# Substitutions in a minibinder against a Pseudomonas transcriptional regulator

The target is a transcriptional regulator from Pseudomonas, or possibly one domain of it.

Target sequence: MQTTLKSAAELGELIRRARKAQNIRQDDAAGSIGVSENFLGKVERGSESVQWGKLFQVLDGLGLRLIVDLPDEVEKLPGEPEA

Starting binder sequence: SNLIEISFAKEYEIVIKLDDSDEYSASFLKFLIDMFKYLKKEAKKEPNFPERLYKRLDEMEKRLIARRKVAKKEEAAAQ

Folding the sequences together gives this model.
């Protein structure tokens, strides 16, 4: 399944849904992943001030793949004139 | 292509598309900027990290910073 994200809240909801689909309690998931339950809770609620290293641990532990889809090389970067 | 795809594939793919047509909030842009800062920091720990990939991370961070400045201005004007 592929979902385009526009907010940390959407990411958090997807993470929460993935955990619940695996039938795992939040505290058990946090323990298995190696983060605090408080951290996992903040992520699931859509906090924008989380450490990305731990966020990647959460994604990995739940079997989620995060892909950053960059535009093709910056040939379409309009902000700068030729200088 | 050797993208900065951060992938732990099993059953689901979550894709962040950096689409210029999307109106991201300043706070979400900061969230993404922080991701690229983290990735650049991790890349610096690897002495043989490809310079081309580092430059792409740096370029995307700069683009998002510029977009966030505009978004902050527009959000302030809307209050």
């Amino acid at each position: 399944m592929q979902t385009t994200l526009k907010s940390a809240a959407e990411l958090g909801e997807l993470i929460r849904r993935a955990r619940k689909a695996q039938n795992i309690r939040q505290d058990d998931a946090a323990g298995s992943i190696g983060v605090s339950e408080n951290f996992l809770g903040k992520v699931e609620r859509g906090s924008e001030s989380v450490q990305w290293g731990k966020l990647f641990q959460v994604l990995d532990g739940l079997g989620l793949r995060l892909i950053v889809d960059l535009p093709d090389e910056v040939e379409k970067l309009p902000g700068e004139p030729e200088a | 292509s050797n993208l900065i795809e951060i992938s732990f594939a099993k059953e689901y793919e979550i894709v962040i598309k950096l689409d210029d047509s999307d109106e991201y909030s300043a706070s979400f842009l900061k969230f993404l900027i922080d991701m690229f800062k983290y990735l650049k920091k991790e890349a610096k720990k690897e002495p043989n990290f490809p310079e081309r990939l580092y430059k792409r991370l740096d370029e995307m961070e700069k683009r998002l910073i510029a977009r966030r400045k505009v978004a902050k201005k527009e959000e302030a004007a809307a209050q």

All structures and binding outcomes here are computed predictions, untested by experiment.

1. Predicted binding strength for the L18M mutant seems about level with that of the starting design, which remains the template, the best design so far and the basis of the next mutant. In a binder loop, Leu18 only grazes the target, whereas methionine rests against target Val68 and Leu70 and forms a backbone hydrogen bond with Asp69. These added contacts bring no evident benefit.

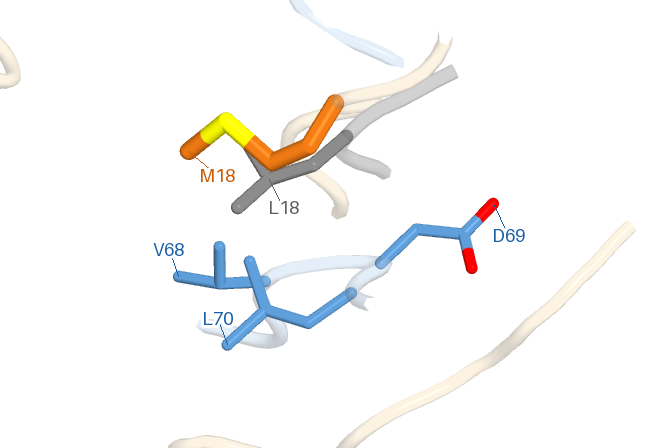
L18M beside target Val68, Asp69 and Leu70, with the old side chain in gray, the new one in orange and target residues in blue. These views use one predicted model apiece and draw its polar contacts as dashes; the description keeps to bonds found in a majority of the models.

2. When it comes to F28Q/E59F/M60E, predicted binding gets far worse. In the template, Phe28 of the first helix lies against target Lys6, Ser7 and Ala8. On the second helix, Met60 meets target Leu70 and Pro71, while Glu59 has no lasting partner. Losing nonpolar contact may be responsible, but the mutant cannot be placed reliably on the target, and it is set aside.

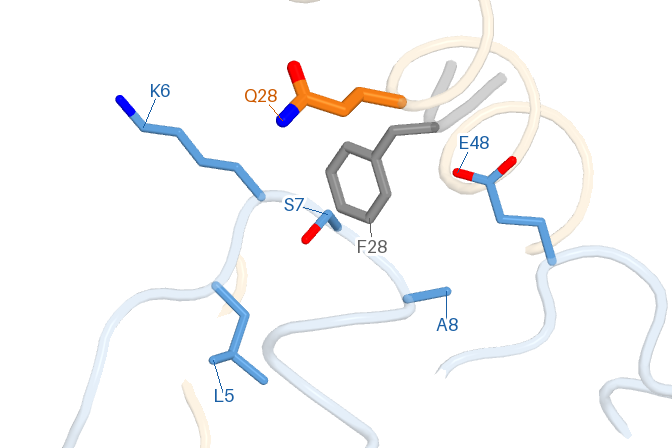
F28Q with target Lys6, Ser7, Ala8 and Glu48.

3. In the V15M/S25W/F31K mutant, interaction with the target is expected to be strongly disfavoured, and no dependable binding arrangement emerges. The template's Val15 pairs with the target strand at Thr3 and Leu5, and its loop residue Ser25 is peripheral. Binder Phe31, on the first helix, sits among target Ala8, Leu11, Glu48, Trp52 and Leu55. A charged lysine in this largely hydrophobic patch is a plausible cause, although its effect is not isolated.

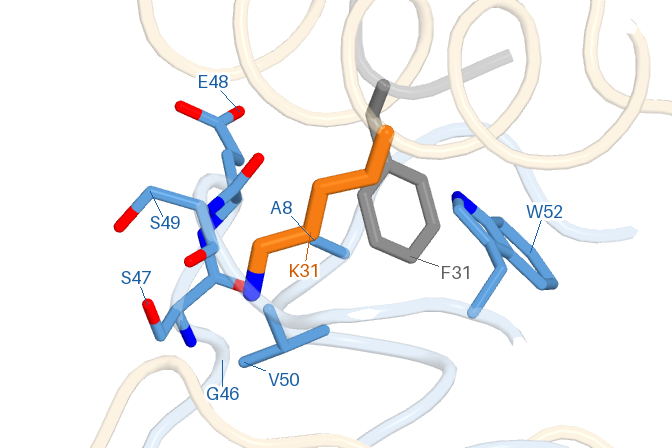
F31K, with the mutant laid onto the template's pose, near target Ala8, Glu48, Val50 and Trp52.

4. Compared with the template, I4L/E5S/R56M is predicted to bind better. In the binder's first strand, position 4 gives up its contact with target Leu70, and position 5 loses target Ile67 and a salt bridge to Arg65. On the second helix, Met56 keeps arginine's contact with target Leu70 but exchanges the Glu73 salt bridge for packing against Val74 and Glu75. An uncharged side chain may suit this surface, though credit cannot be divided among the substitutions. This mutant becomes the template.

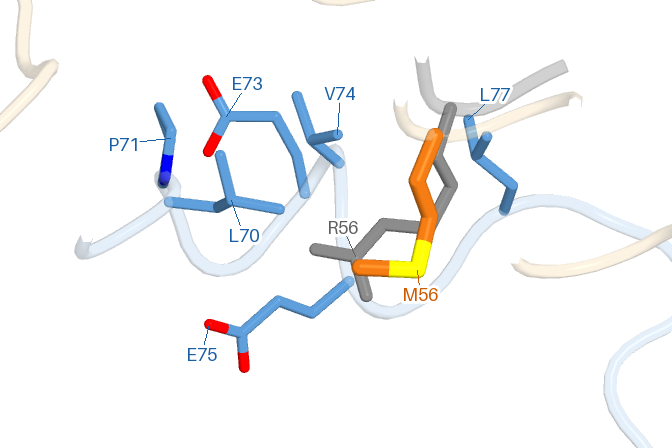
R56M with target Leu70, Glu73, Val74 and Glu75.

5. With F8K/F28Y/E59H, modelled binding is better, and all three substitutions are carried forward. Binder loop position 8 has no persistent target contact before or after, so lysine may simply suit a site open to solvent. Tyr28 covers target Lys6, Ser7 and Ala8 as phenylalanine does. His59 only brushes target Val74, whereas Glu59 lies against both Val74 and Leu77. The contacts offer no clear explanation for the gain.

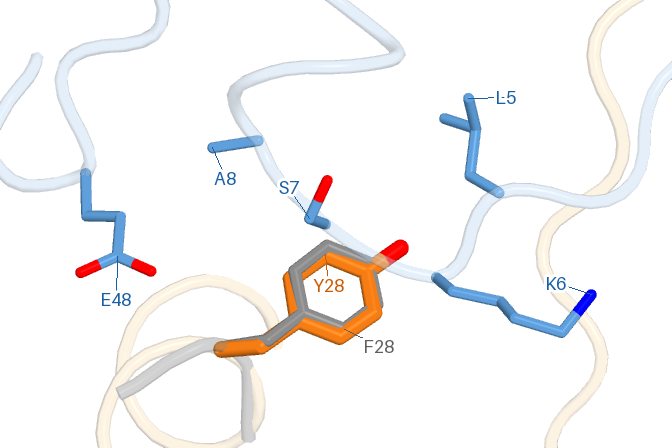
F28Y alongside target Lys6, Ser7 and Ala8.

6. Computed binding strength for I14A/I16N/M60Y appears lower than for the template. The binder's second strand keeps its backbone hydrogen bonds to target Arg65, Ile67 and Asp69. However, Ile14 reaches target Leu5, Leu11, Leu14, Leu64 and Leu66, of which alanine retains only Leu5, and Asn16 loses the contact with target Leu66. Since Tyr60 keeps methionine's partners, the likelier cause is poorer filling of this leucine-rich surface.

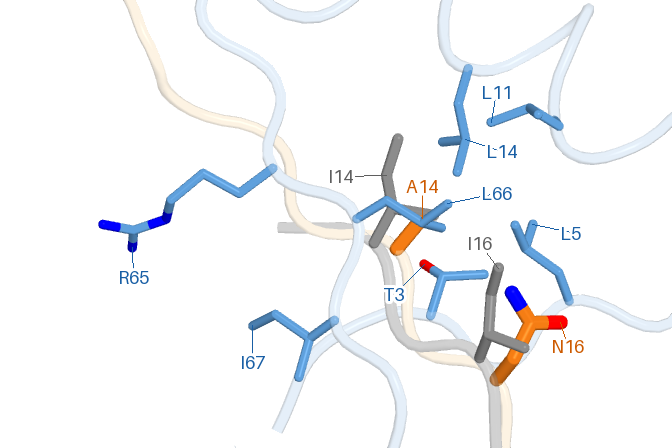
I14A and I16N among target Leu5, Leu11, Leu14 and Leu66.

7. As for M35F, predicted binding gets worse. On the binder's first helix, Met35 touches target Trp52 and Phe56, and phenylalanine extends this reach to Leu66 and Val68. The contacts alone do not account for the decline. A rigid ring may fit between the target's aromatic side chains less comfortably than flexible methionine.

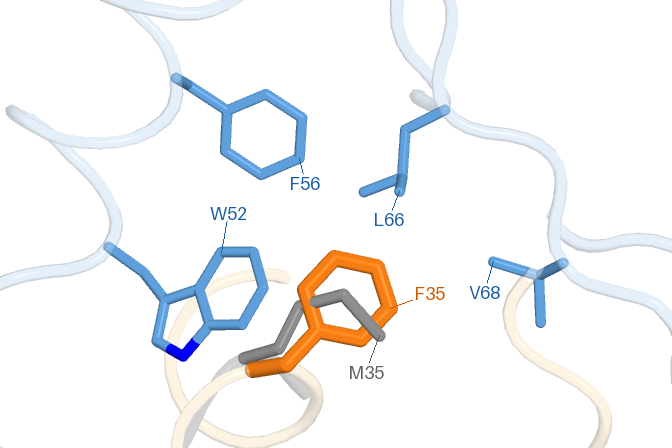
M35F with target Trp52, Phe56, Leu66 and Val68.

8. In the Y28F mutant, the interaction is expected to be essentially unaffected, and the template keeps Tyr28. Either ring lies along target Lys6, Ser7 and Ala8, so the hydroxyl appears dispensable. This reversal suggests that the gain in mutant 5 owes more to F8K, E59H or both than to F28Y.

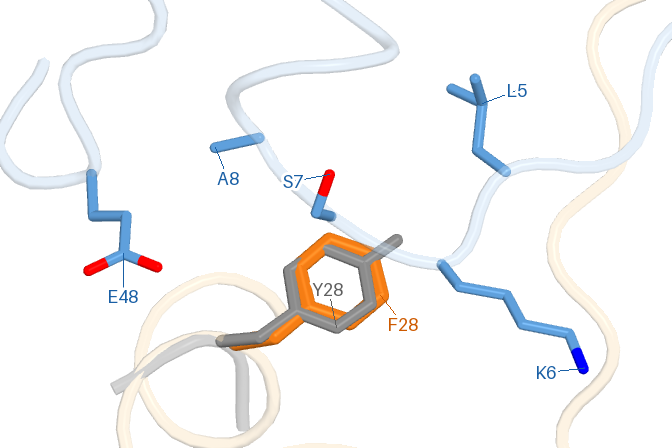
Y28F next to target Lys6, Ser7 and Ala8.

9. Set against the template, M60E is roughly equivalent in predicted binding and is not adopted. Glutamate still touches target Leu70 but loses Pro71, so methionine seems unnecessary at this second-helix position. The large loss in mutant 2 therefore more probably involves F28Q or E59F, although the template there is a different one.

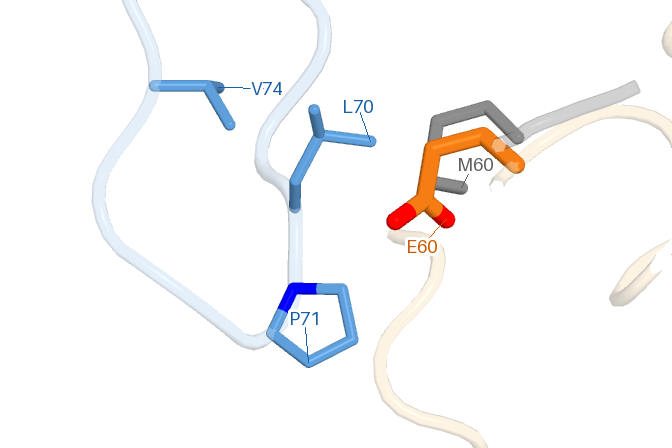
M60E with target Leu70, Pro71 and Val74.

10. Under E13Y/K17S/R63F, modelled binding is worse. In the binder's second strand, Tyr13 preserves packing against target Gln2, Arg65 and Ile67 but cannot form glutamate's salt bridge to Arg65, and the short Ser17 scarcely reaches lysine's partners, target Thr4 and Asp69. On the second helix, Phe63 lies against target Pro71, Glu73 and Val74 without arginine's salt bridge to Glu73. The lost charge pairing may outweigh what the rings add.

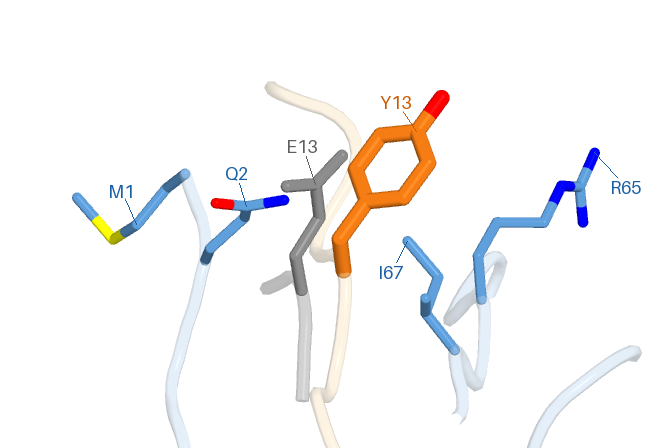
E13Y with target Met1, Gln2, Arg65 and Ile67.

11. Predicted binding strength for D19G seems higher than for the template, and this mutant takes its place. Aspartate and glycine alike make only glancing contact with target Asp69 and Pro71, so direct contacts do not explain the result. Glycine may let the binder loop turn more easily, or removing a negative charge may ease repulsion from target Asp69.

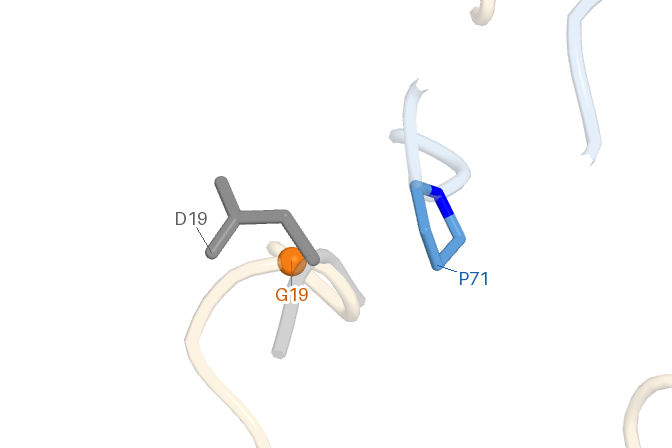
D19G near target Pro71.

12. When it comes to K17P, computed binding gets worse. Binder Lys17 rests on target Thr4, whereas proline loses that contact and only skims target Leu5 and Asp69. Proline also restricts the backbone and lacks an amide hydrogen, which may disturb the end of the second strand. A new hydrogen bond from binder Tyr28 to the backbone of target Leu5 evidently does not compensate.

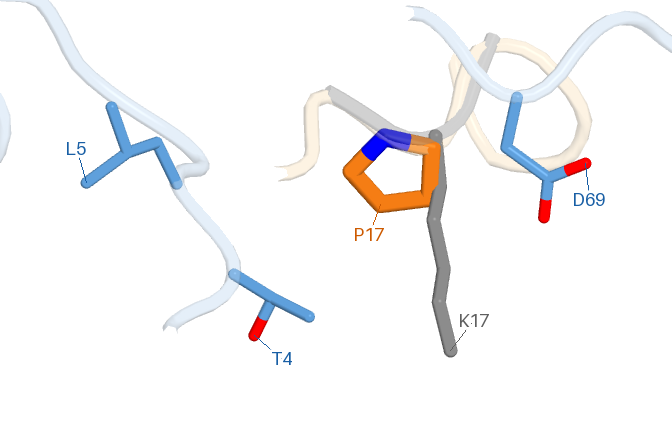
K17P with target Thr4, Leu5 and Asp69.

13. In the S5P/I6F/E11G mutant, the strength of the interaction is expected to be about unchanged. Pro5 loses serine's hydrogen bond to target Arg65. In the following loop, Phe6 loses isoleucine's packing against target Phe56 and Val68 and its backbone bond to Leu66, while binder position 11 stays marginal. The binder also shifts on the target, and the contacts leave it unclear why these losses cost so little. The template is retained.

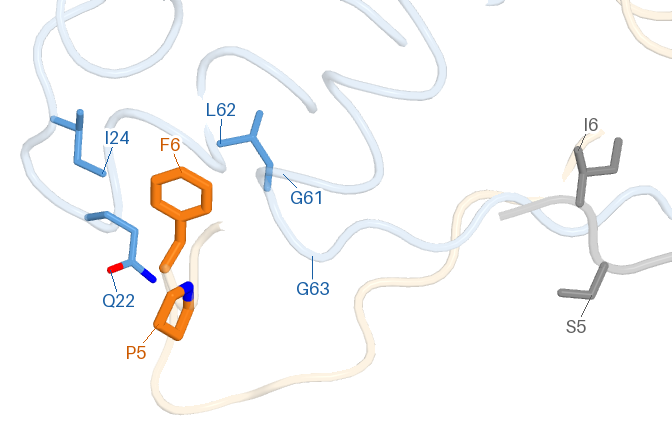
I6F and S5P, with the old binder laid onto the new pose, near target Gln22, Ile24, Leu62 and Gly63.

14. Relative to the template, E13D/F31I/L39I is predicted to bind far worse. Asp13 keeps the salt bridge to target Arg65 but no longer packs against it or hydrogen-bonds to Gln2. On the binder's first helix, Ile31 fails to reach target Leu11 and Leu55, and Ile39 loses target Phe56. Thinner hydrophobic packing along this helix is a reasonable explanation, consistent with mutant 3, though no substitution is tested alone.

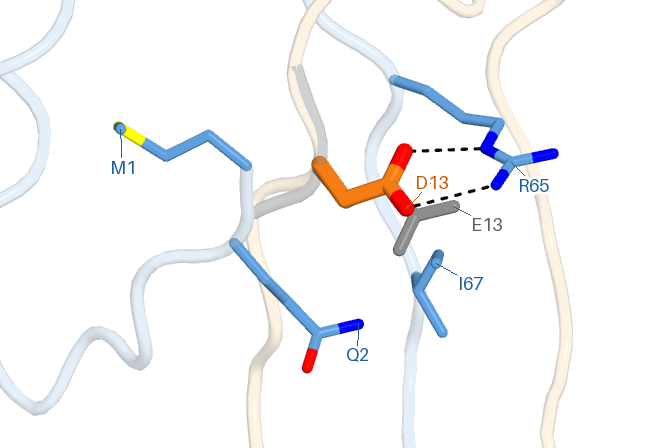
E13D beside target Met1, Gln2, Arg65 and Ile67.

15. With L4F/I16R/S27T, modelled binding is far worse. Binder Ile16 lies against target Leu66 and forms backbone hydrogen bonds with Ile67 and Asp69, all of which arginine loses. Phe4 touches target Val68 but no longer bonds to its backbone, while Thr27 preserves the hydrogen bond to target Glu48. A long, charged side chain facing a nonpolar surface probably loosens the strand pairing.

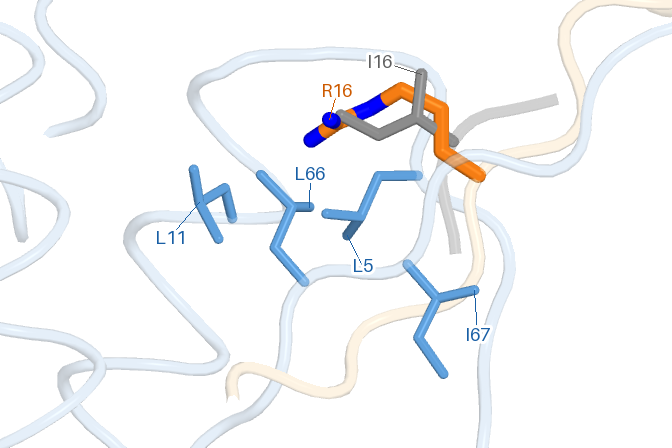
I16R among target Leu5, Leu11, Leu66 and Ile67.

16. Predicted binding strength for I16K/R52I/R63H seems far lower than for the template. The binder moves, and Lys16, stripped of isoleucine's packing and backbone bonds, merely grazes target Asp72. His63 loses target Pro71 and the Glu73 salt bridge, while binder position 52 has little contact to lose. As in mutants 6 and 15, a polar residue at position 16 is a likely contributor, though always accompanied by other substitutions.

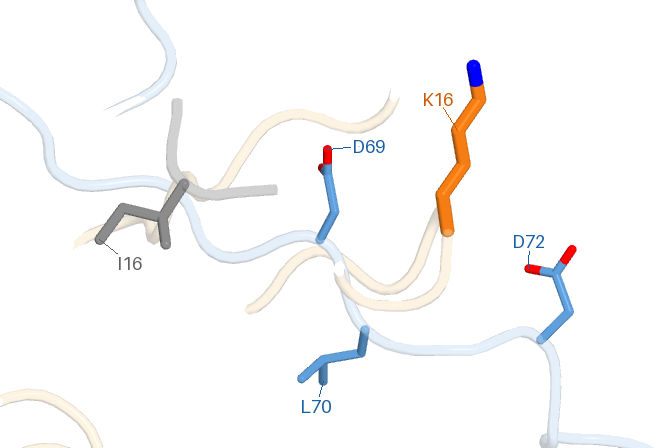
I16K, with the old binder laid onto the new pose, near target Asp69, Leu70 and Asp72.

The best design overall is mutant 11, which carries I4L/E5S/F8K/D19G/F28Y/R56M/E59H. It is predicted to bind far better than the starting design, and its interface is modelled with confidence.

Final binder sequence: SNLLSISKAKEYEIVIKLGDSDEYSASYLKFLIDMFKYLKKEAKKEPNFPERLYKMLDHMEKRLIARRKVAKKEEAAAQ

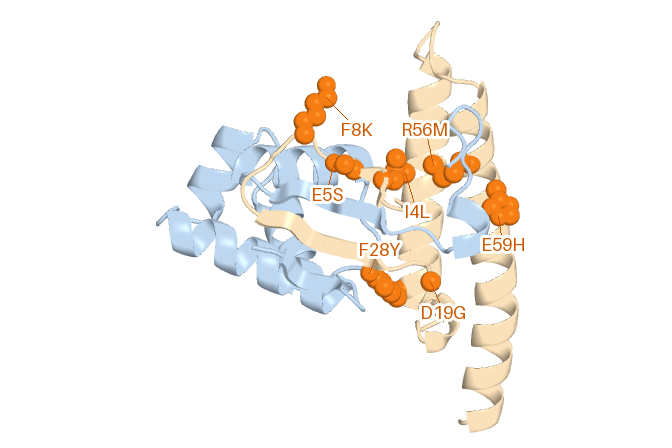
The whole final complex, with the target in pale blue, the binder in pale orange and side chains that differ from the start as orange spheres.

For this target, the predictions favour a binder strand, residues 12 to 17, whose backbone pairs with target Thr3 and Leu5 on one side and Arg65, Ile67 and Asp69 on the other. Hydrophobic side chains such as isoleucine at binder positions 14 and 16 suit the target's leucine cluster, and Glu13 complements target Arg65. On the first helix, the favoured pattern is Phe31 against target Leu11, Trp52 and Leu55, a flexible Met35 and Leu39 beside target Phe56, and either phenylalanine or tyrosine at position 28. On the second helix, it includes Met56 against target Leu70 and Arg63 paired with target Glu73, while position 60 tolerates glutamate. Glycine is preferred to aspartate at loop position 19.

The predictions disfavour proline at binder position 17 and phenylalanine at 35, each tested alone. On the less direct evidence of combined substitutions, they also argue against polar or charged residues at 16, a small residue at 14, replacing the ring at 28 or 31, and removing the charges at 13 and 63. Additional contacts do not by themselves improve predicted binding.